Interviewer: The target is a spore coat protein from a Syntrophomonadaceae bacterium, and the binder is an antibody Fv.

Target sequence: MRKLSQNEVLALNSLLRMEVNGLAISKAVVRAVGDDKLKEMTEAGISTTESRIQGMQQFLAENQIVSGGIQ

Starting design: VH: EVQLVESGGGLVKPGGSLRLSCAASGFTISYYKMHWVRQTPEKRLEWVATILAPEGNTYFPDSVKGRFTISRDNAKNSLYLQMNSLRAEDTAVYYCARSPSAYDDDYAFALGVWGQGTTVTVSS VL: DIVMTQTPLSLSVTPGQPASISCKSSQRLVLVDGKNQLNWYLQKPGQSPQLLIYYASNRVSGVPDRFSGSGSGTDFTLKISRVEAEDVGVYYCMQSFYISPTFGGGTKVEIK

Co-folded model of the target and the binder:
């Protein structure tokens, strides 16, 4: 298992923040959508983003040198 | 309206195989990540499989990795769990599950929809 | 793996009295947006589990307001302000911080 550098940790945290912000935008979009097919496509995108966030959180926590979790 | 119905459980000897099915209605299964969760006779809940949407990477705990596979058939709107090399500790009620809908304001990374469960007993 | 520890293992409660269930995680469950990736489920007798609480404190639509979740980081609590007969069952916490979720051992709530 390779430990992450400080720069890699900062980069991953920045990407996580972008993914979480994108999820919030997707939630707002889906509530404004009336078309059932577009609703389902947006649901799929939300589901994929959730899995990416969970995977990035796990990778970061397992490869940090100093502490578990993200602050 | 949204519903998951599991089937395919039964009694099987150690070392045997069994395939569980989960029929989905009220939503399109290929647009959601789907899960299998089992409940042991001691009432412990254990996650056993996830398949991602729409292109399905799969994930498993070490306890079943290499023995279980998860798949879906989008034409039948159905999810499957193939269980091989079964052991006594695999005895459980098996549930399929899906994340909550985005329309419910409940975009938590959670298991929002559960089926009724199908019982698998692994015994000599 | 993230270990989830629930206490107590069982509660026997007089109807109308409060109940409190503790869930502790082996590591912090807070996401970068400040939201705790901790969920609570109730399994009523003869039923499958149902989601009650997400993000540690948010009630799913339709869940009575006598249910409240609290806590942050590693220590979480589910409270029922006045237990009713319909609240009987086994309560589970679950972390969804990793793609590999884990559950607490469960707390059985029953009526005296």
């Amino acid at each position: 298992m390779r430990k992450l550098s400080q720069n890699e940790v900062l980069a991953l945290n920045s990407l996580l923040r972008m993914e979480v912000n994108g999820l919030a935008i997707s939630k707002a979009v889906v509530r404004a959508v009336g078309d059932d097919k577009l609703k389902e496509m947006t649901e799929a995108g939300i589901s994929t983003t959730e899995s990416r966030i969970q995977g990035m959180q796990q990778f970061l926590a397992e490869n940090q040198i100093v502490s578990g979790g993200i602050q | 309206e949204v519903q998951l119905v599991e089937s395919g459980g039964g009694l099987v000897k150690p070392g045997g195989s069994l395939r569980l099915s989960c029929a989905a209605s009220g939503f399109t299964i290929s647009y959601y990540k789907m899960h299998w969760v089992r409940q042991t006779p001691e009432k412990r809940l254990e996650w056993v499989a996830t398949i991602l949407a729409p292109e399905g990477n799969t994930y498993f705990p070490d306890s079943v990795k290499g023995r279980f596979t998860i798949s879906r058939d989008n034409a039948k709107n159905s999810l499957y769990l193939q269980m091989n090399s079964l052991r006594a500790e695999d005895t459980a009620v098996y549930y399929c599950a899906r994340s909550p809908s985005a329309y419910d304001d409940d975009y938590a990374f959670a298991l929002g929809v559960w089926g009724q469960g199908t019982t698998v007993t692994v015994s000599s | 793996d993230i270990v989830m520890t629930q206490t107590p293992l069982s509660l026997s409660v007089t109807p109308g009295q409060p109940a409190s269930i503790s869930c502790k995680s082996s590591q912090r469950l807070v996401l970068v947006d400040g939201k705790n990736q901790l969920n609570w489920y109730l399994q009523k007798p003869g039923q499958s589990p149902q989601l009650l609480i997400y993000y540690a404190s948010n009630r799913v639509s339709g869940v009575p307001d006598r249910f409240s979740g609290s806590g942050s980081g590693t220590d979480f609590t589910l409270k029922i302000s006045r237990v009713e007969a319909e609240d009987v069952g086994v309560y589970y916490c679950m972390q969804s911080f990793y793609i590999s979720p884990t559950f607490g051992g469960g707390t059985k709530v029953e009526i005296k």

What is the site like?

Designer: It is mostly helical, with hydrophobic residues such as Val20, Leu23 and Ile53 beside a polar stretch from Glu40 to Gln58. Target residues have no prefix, while H: and L: mark the antibody's heavy and light chains, each numbered sequentially. All structures and binding effects here are computed rather than measured. Each design is compared with the current lead, initially the starting design.

Interviewer: Do lysine in place of H:Thr28, glutamine in place of H:Tyr107 and lysine in place of L:Ser96 leave binding intact?

Designer: Yes, predicted binding is essentially untouched. H:Lys28 loses threonine's hydrogen bond to Glu40, and H:Gln107 gives up a faint contact with Lys27. L:Lys96 still bonds to Gln54 through its backbone, which may explain the tolerance there.

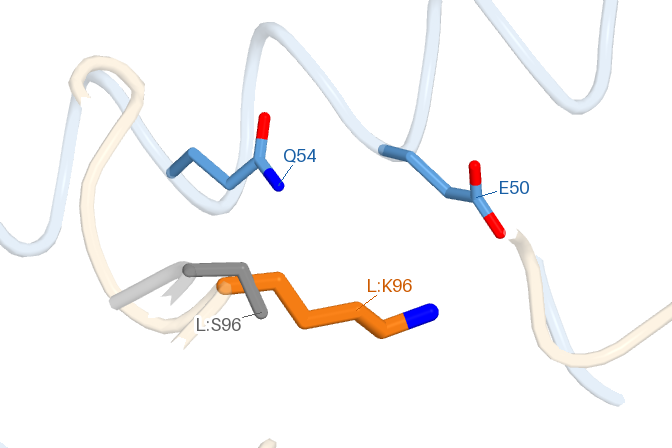
Lysine (orange) in place of L:Ser96 (gray), with target Glu50 and Gln54 in blue. In every panel, a dashed line is a polar contact in that particular model; the text counts only contacts that most of the models share.

Interviewer: With threonine in place of H:Ser99 and methionine in place of H:Tyr107, is the binder stronger or weaker?

Designer: Neither; it is predicted to bind equivalently. Both positions lie in CDR-H3, where the old residues make little or no target contact and the new ones make none that lasts.

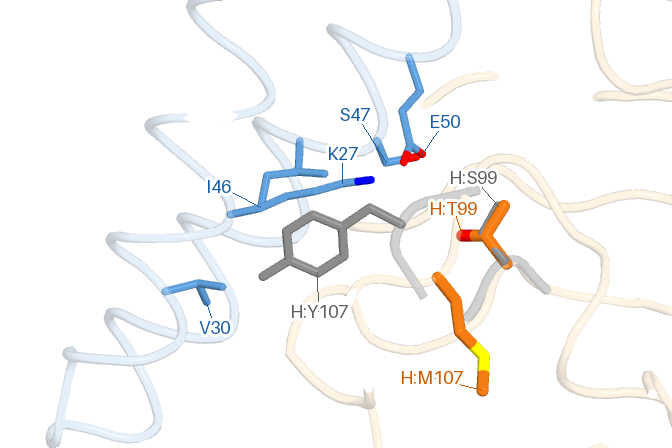
Swaps to H:Thr99 and H:Met107, with target Lys27, Ser47 and Glu50.

Interviewer: Does asparagine in place of H:Lys33 sacrifice binding strength?

Designer: Yes, predicted strength falls. This CDR-H1 lysine hydrogen-bonds to Ser51 and Gln54, and through its backbone to Ser47. Asparagine may be too short to reach as far, but the variant cannot be placed reliably.

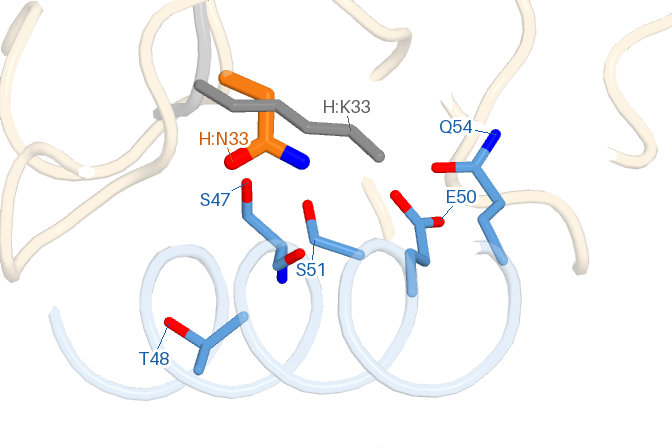
Asparagine in place of H:Lys33, laid onto the earlier pose, with target Ser47, Ser51 and Gln54.

Interviewer: Do serine in place of H:Leu52, serine in place of H:Tyr107 and tyrosine in place of H:Phe109 make a better binder?

Designer: No, it is predicted to be comparable. H:Ser52 only grazes Ser51, H:Ser107 loses touch with Lys27, and H:Tyr109 keeps Glu50 and Gln54 but loses Leu23 and Ile53. A new hydrogen bond from L:Ser100 to Gln58 may compensate.

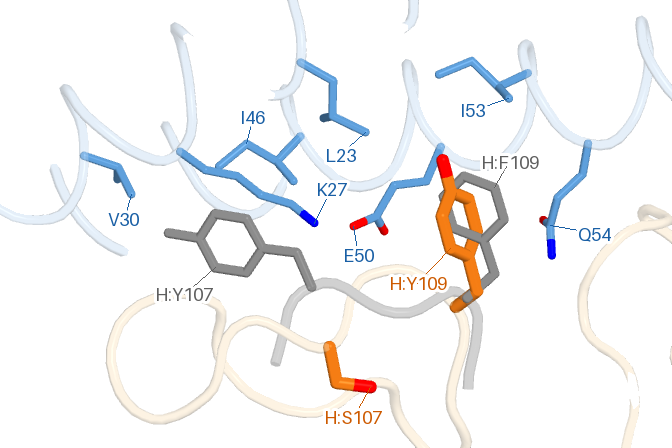
Swaps to H:Tyr109 and H:Ser107, with target Leu23, Lys27, Glu50 and Gln54.

Interviewer: Would serine in place of L:Tyr98 and asparagine in place of L:Ile99 raise or lower binding?

Designer: Lower it, the prediction says. In CDR-L3, the tyrosine rests against Gln58 and Ala61, while the isoleucine brushes the same helix. Small polar replacements probably cover it less well, though their arrangement is uncertain.

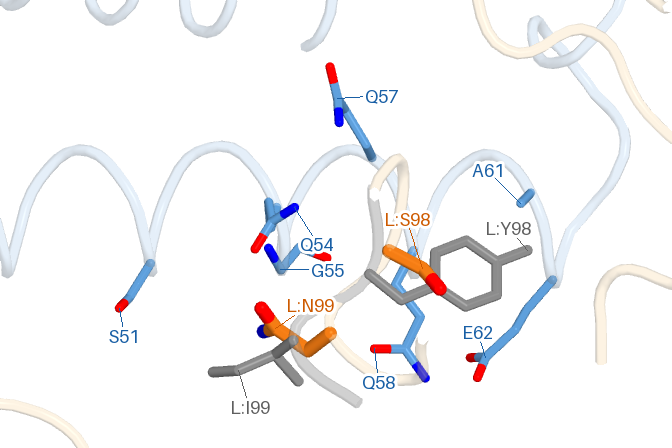
Swaps to L:Ser98 and L:Asn99, with target Gln54, Gln58 and Ala61.

Interviewer: Does binding survive arginine in place of H:Ala53 and threonine in place of L:Asp33?

Designer: Predicted binding is impaired. The alanine's backbone bonds to Thr48, and the aspartate lies against Val20. Arginine might crowd CDR-H2's close approach, but no dependable structure emerges, and neither swap is isolated.

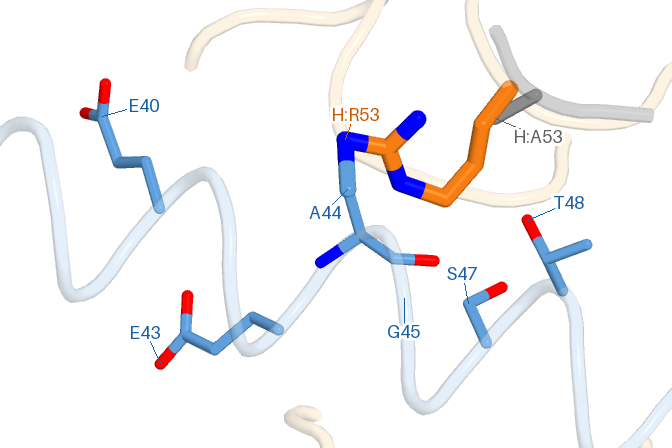
Arginine in place of H:Ala53, with target Ala44, Ser47 and Thr48.

Interviewer: Which describes asparagine in place of H:Lys33 together with glycine in place of H:Ala108: stronger or weaker?

Designer: Stronger, by prediction, so this becomes the current lead. H:Asn33 loses lysine's bond to Gln54 but bonds to Ser51 and the Ser47 backbone. Since asparagine alone does worse, glycine makes the difference in this pairing. It hardly meets the target, so it may act by letting CDR-H3 settle differently.

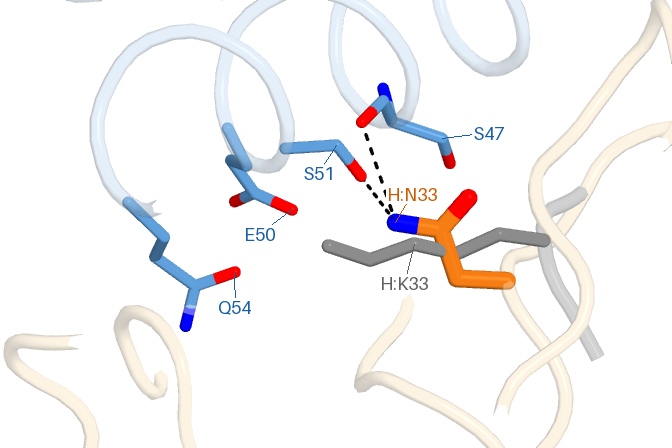
Asparagine in place of H:Lys33, with target Ser47, Ser51 and Gln54.

Interviewer: Do tryptophan in place of H:Leu52 and glutamate in place of L:Val32 cost binding strength?

Designer: Yes, the predicted loss is large. The leucine sits against Ser51, and the valine against Arg17 and Val20. With no reliable structure, I can only suggest that tryptophan is too bulky or that a charge suits Val20 poorly.

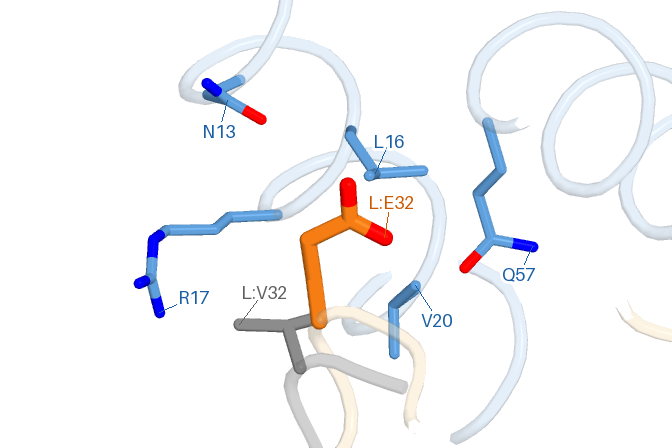
Glutamate in place of L:Val32, laid onto the earlier pose, with target Arg17 and Val20.

Interviewer: Is the design with threonine in place of L:Tyr98 the better binder?

Designer: No, it is predicted to be far worse. Tyrosine spans Gln57, Gln58 and Ala61. Short, branched threonine probably cannot cover that patch, although how this variant sits is unresolved.

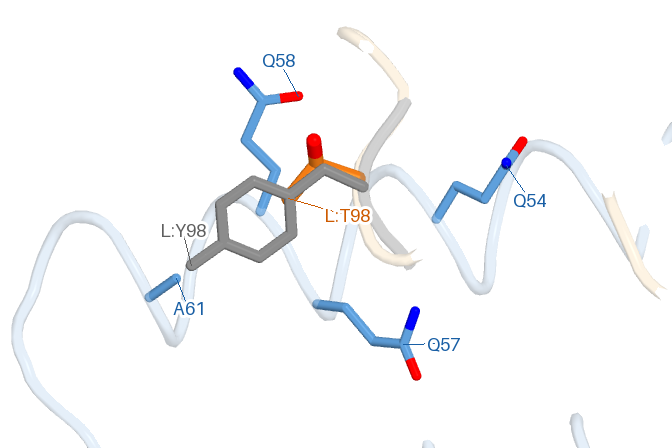
Threonine in place of L:Tyr98, with target Gln57, Gln58 and Ala61.

Interviewer: Would alanine in place of H:Tyr32, leucine in place of L:Tyr98 and threonine in place of L:Ser100 raise or lower expected binding?

Designer: Lower it, most likely. H:Ala32 loses the ring's contact with Glu43, and L:Leu98 retains only Gln58 from tyrosine's patch. L:Thr100 preserves the hydrogen bond to Gln58. Lost packing is a plausible cause, but these swaps act together.

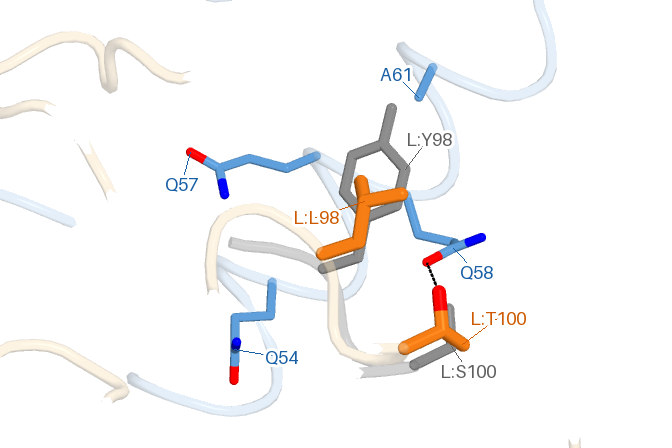
Swaps to L:Leu98 and L:Thr100, with target Gln57, Gln58 and Ala61.

Interviewer: Do lysine in place of H:Gly108 and threonine in place of L:Tyr98 leave binding intact?

Designer: No, predicted binding drops sharply, and the new contacts are uncertain. The threonine swap already does that alone. Lysine, at a position bordering Lys27 and Glu50, offers no rescue, but its own effect is unclear.

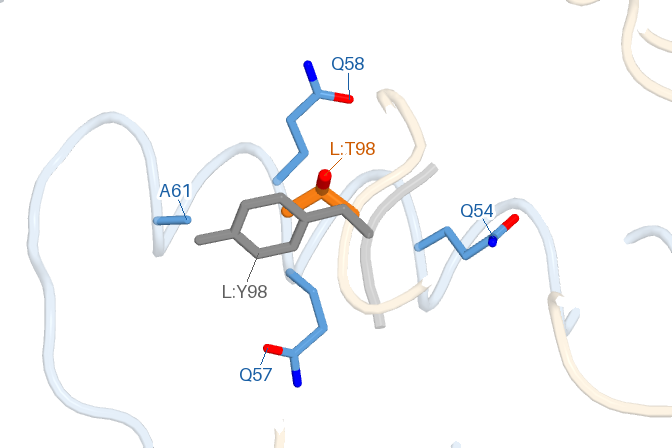
Threonine in place of L:Tyr98, with target Gln54, Gln57, Gln58 and Ala61.

Interviewer: Does leucine in place of L:Phe97 give a stronger binder or a weaker one?

Designer: A stronger one, as modelled, and it becomes the current lead. Both side chains lie against Gln57. Elsewhere, H:Pro100 gains contact with Glu50, while H:Asp106 and L:Leu31 lose some packing. Leucine may fit more easily, but the contacts don't clearly explain the gain.

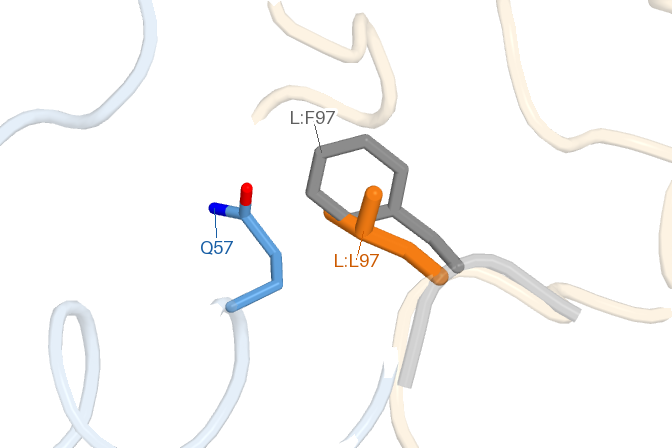
Leucine in place of L:Phe97, with target Gln57.

Interviewer: Do arginine in place of H:Ser99, leucine in place of L:Tyr98 and threonine in place of L:Ser100 sacrifice strength?

Designer: No, predicted strength improves, and all three enter the current lead. Where serine only skims Ser47, H:Arg99 forms salt bridges with Glu43 and Glu50, lies along Ile46, and hydrogen-bonds to Ser47 and the Glu43 backbone. L:Leu98 keeps tyrosine's contacts here, and L:Thr100 adds a backbone bond to Gln58. A long cation between two acids makes chemical sense, though no design isolates its contribution.

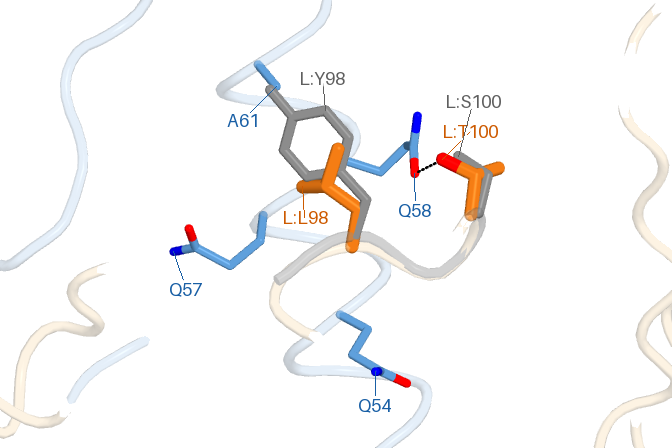
Swaps to L:Leu98 and L:Thr100, with target Gln54, Gln57, Gln58 and Ala61.

Interviewer: Does serine in place of H:Ala102 make a better binder?

Designer: No, it is predicted to be comparable, so the current lead stays. Serine keeps the backbone bond to Glu43 and adds a side-chain bond, but backbone bonds from H:Tyr103 to Glu43 and L:Val32 to Arg17 disappear, perhaps cancelling the gain.

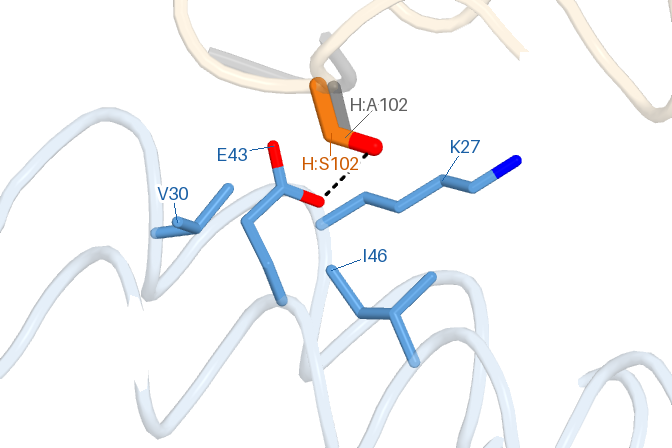
Serine in place of H:Ala102, with target Lys27, Glu43 and Ile46.

Interviewer: Would glutamate in place of H:Tyr103 raise or lower binding?

Designer: Neither; expected binding is about the same, and tyrosine stays. Glutamate gives up packing against Val30 and Arg31, along with backbone bonds to Arg31 and Glu43. Its new salt bridge with Lys39 may balance those losses.

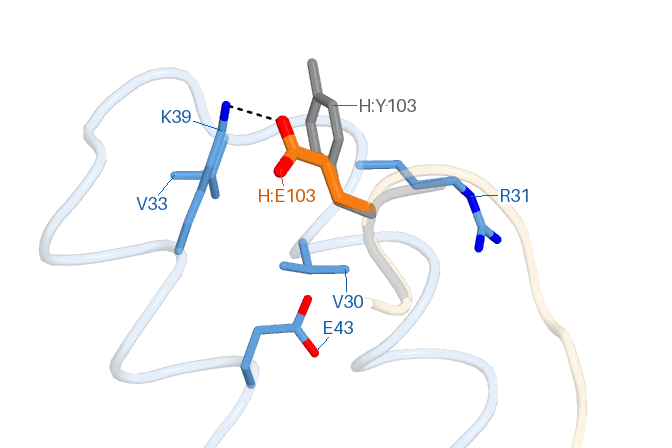
Glutamate in place of H:Tyr103, with target Val30, Arg31 and Lys39.

Interviewer: Which design is best overall?

Designer: The one carrying H:Asn33, H:Arg99, H:Gly108, L:Leu97, L:Leu98 and L:Thr100. It is predicted to bind far better than the start, with moderate confidence in its interface.

Its sequence is: VH: EVQLVESGGGLVKPGGSLRLSCAASGFTISYYNMHWVRQTPEKRLEWVATILAPEGNTYFPDSVKGRFTISRDNAKNSLYLQMNSLRAEDTAVYYCARRPSAYDDDYGFALGVWGQGTTVTVSS VL: DIVMTQTPLSLSVTPGQPASISCKSSQRLVLVDGKNQLNWYLQKPGQSPQLLIYYASNRVSGVPDRFSGSGSGTDFTLKISRVEAEDVGVYYCMQSLLITPTFGGGTKVEIK

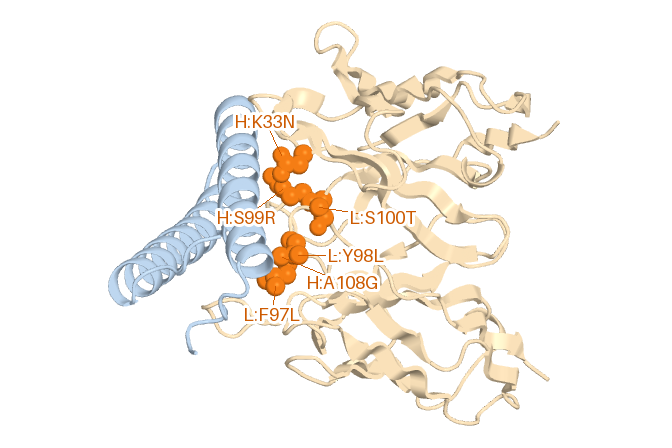
The final complex, with the target pale blue, the binder pale orange and side chains changed from the start as orange spheres.

Interviewer: What does this target want from a binder?

Designer: Along the polar stretch, the predictions favor a combination: H:Arg99 between Glu43 and Glu50, H:Tyr32 against Glu43, and H:Asn33 bonding to Ser47 and Ser51 when paired with H:Gly108. Around Gln57, Gln58 and Ala61, they favor leucine at L:97, a substantial side chain such as leucine or tyrosine at L:98, and a hydroxyl at L:100. Hydrophobic L:Leu31, L:Val32 and H:Phe109 cover the patch around Val20, Leu23 and Ile53, while H:102, H:103 and H:107 tolerate the changes tried.

The predictions disfavor short polar residues at L:98. Less certainly, because those swaps come in pairs, they also argue against very bulky residues at H:52 or H:53 and a negative charge at L:32.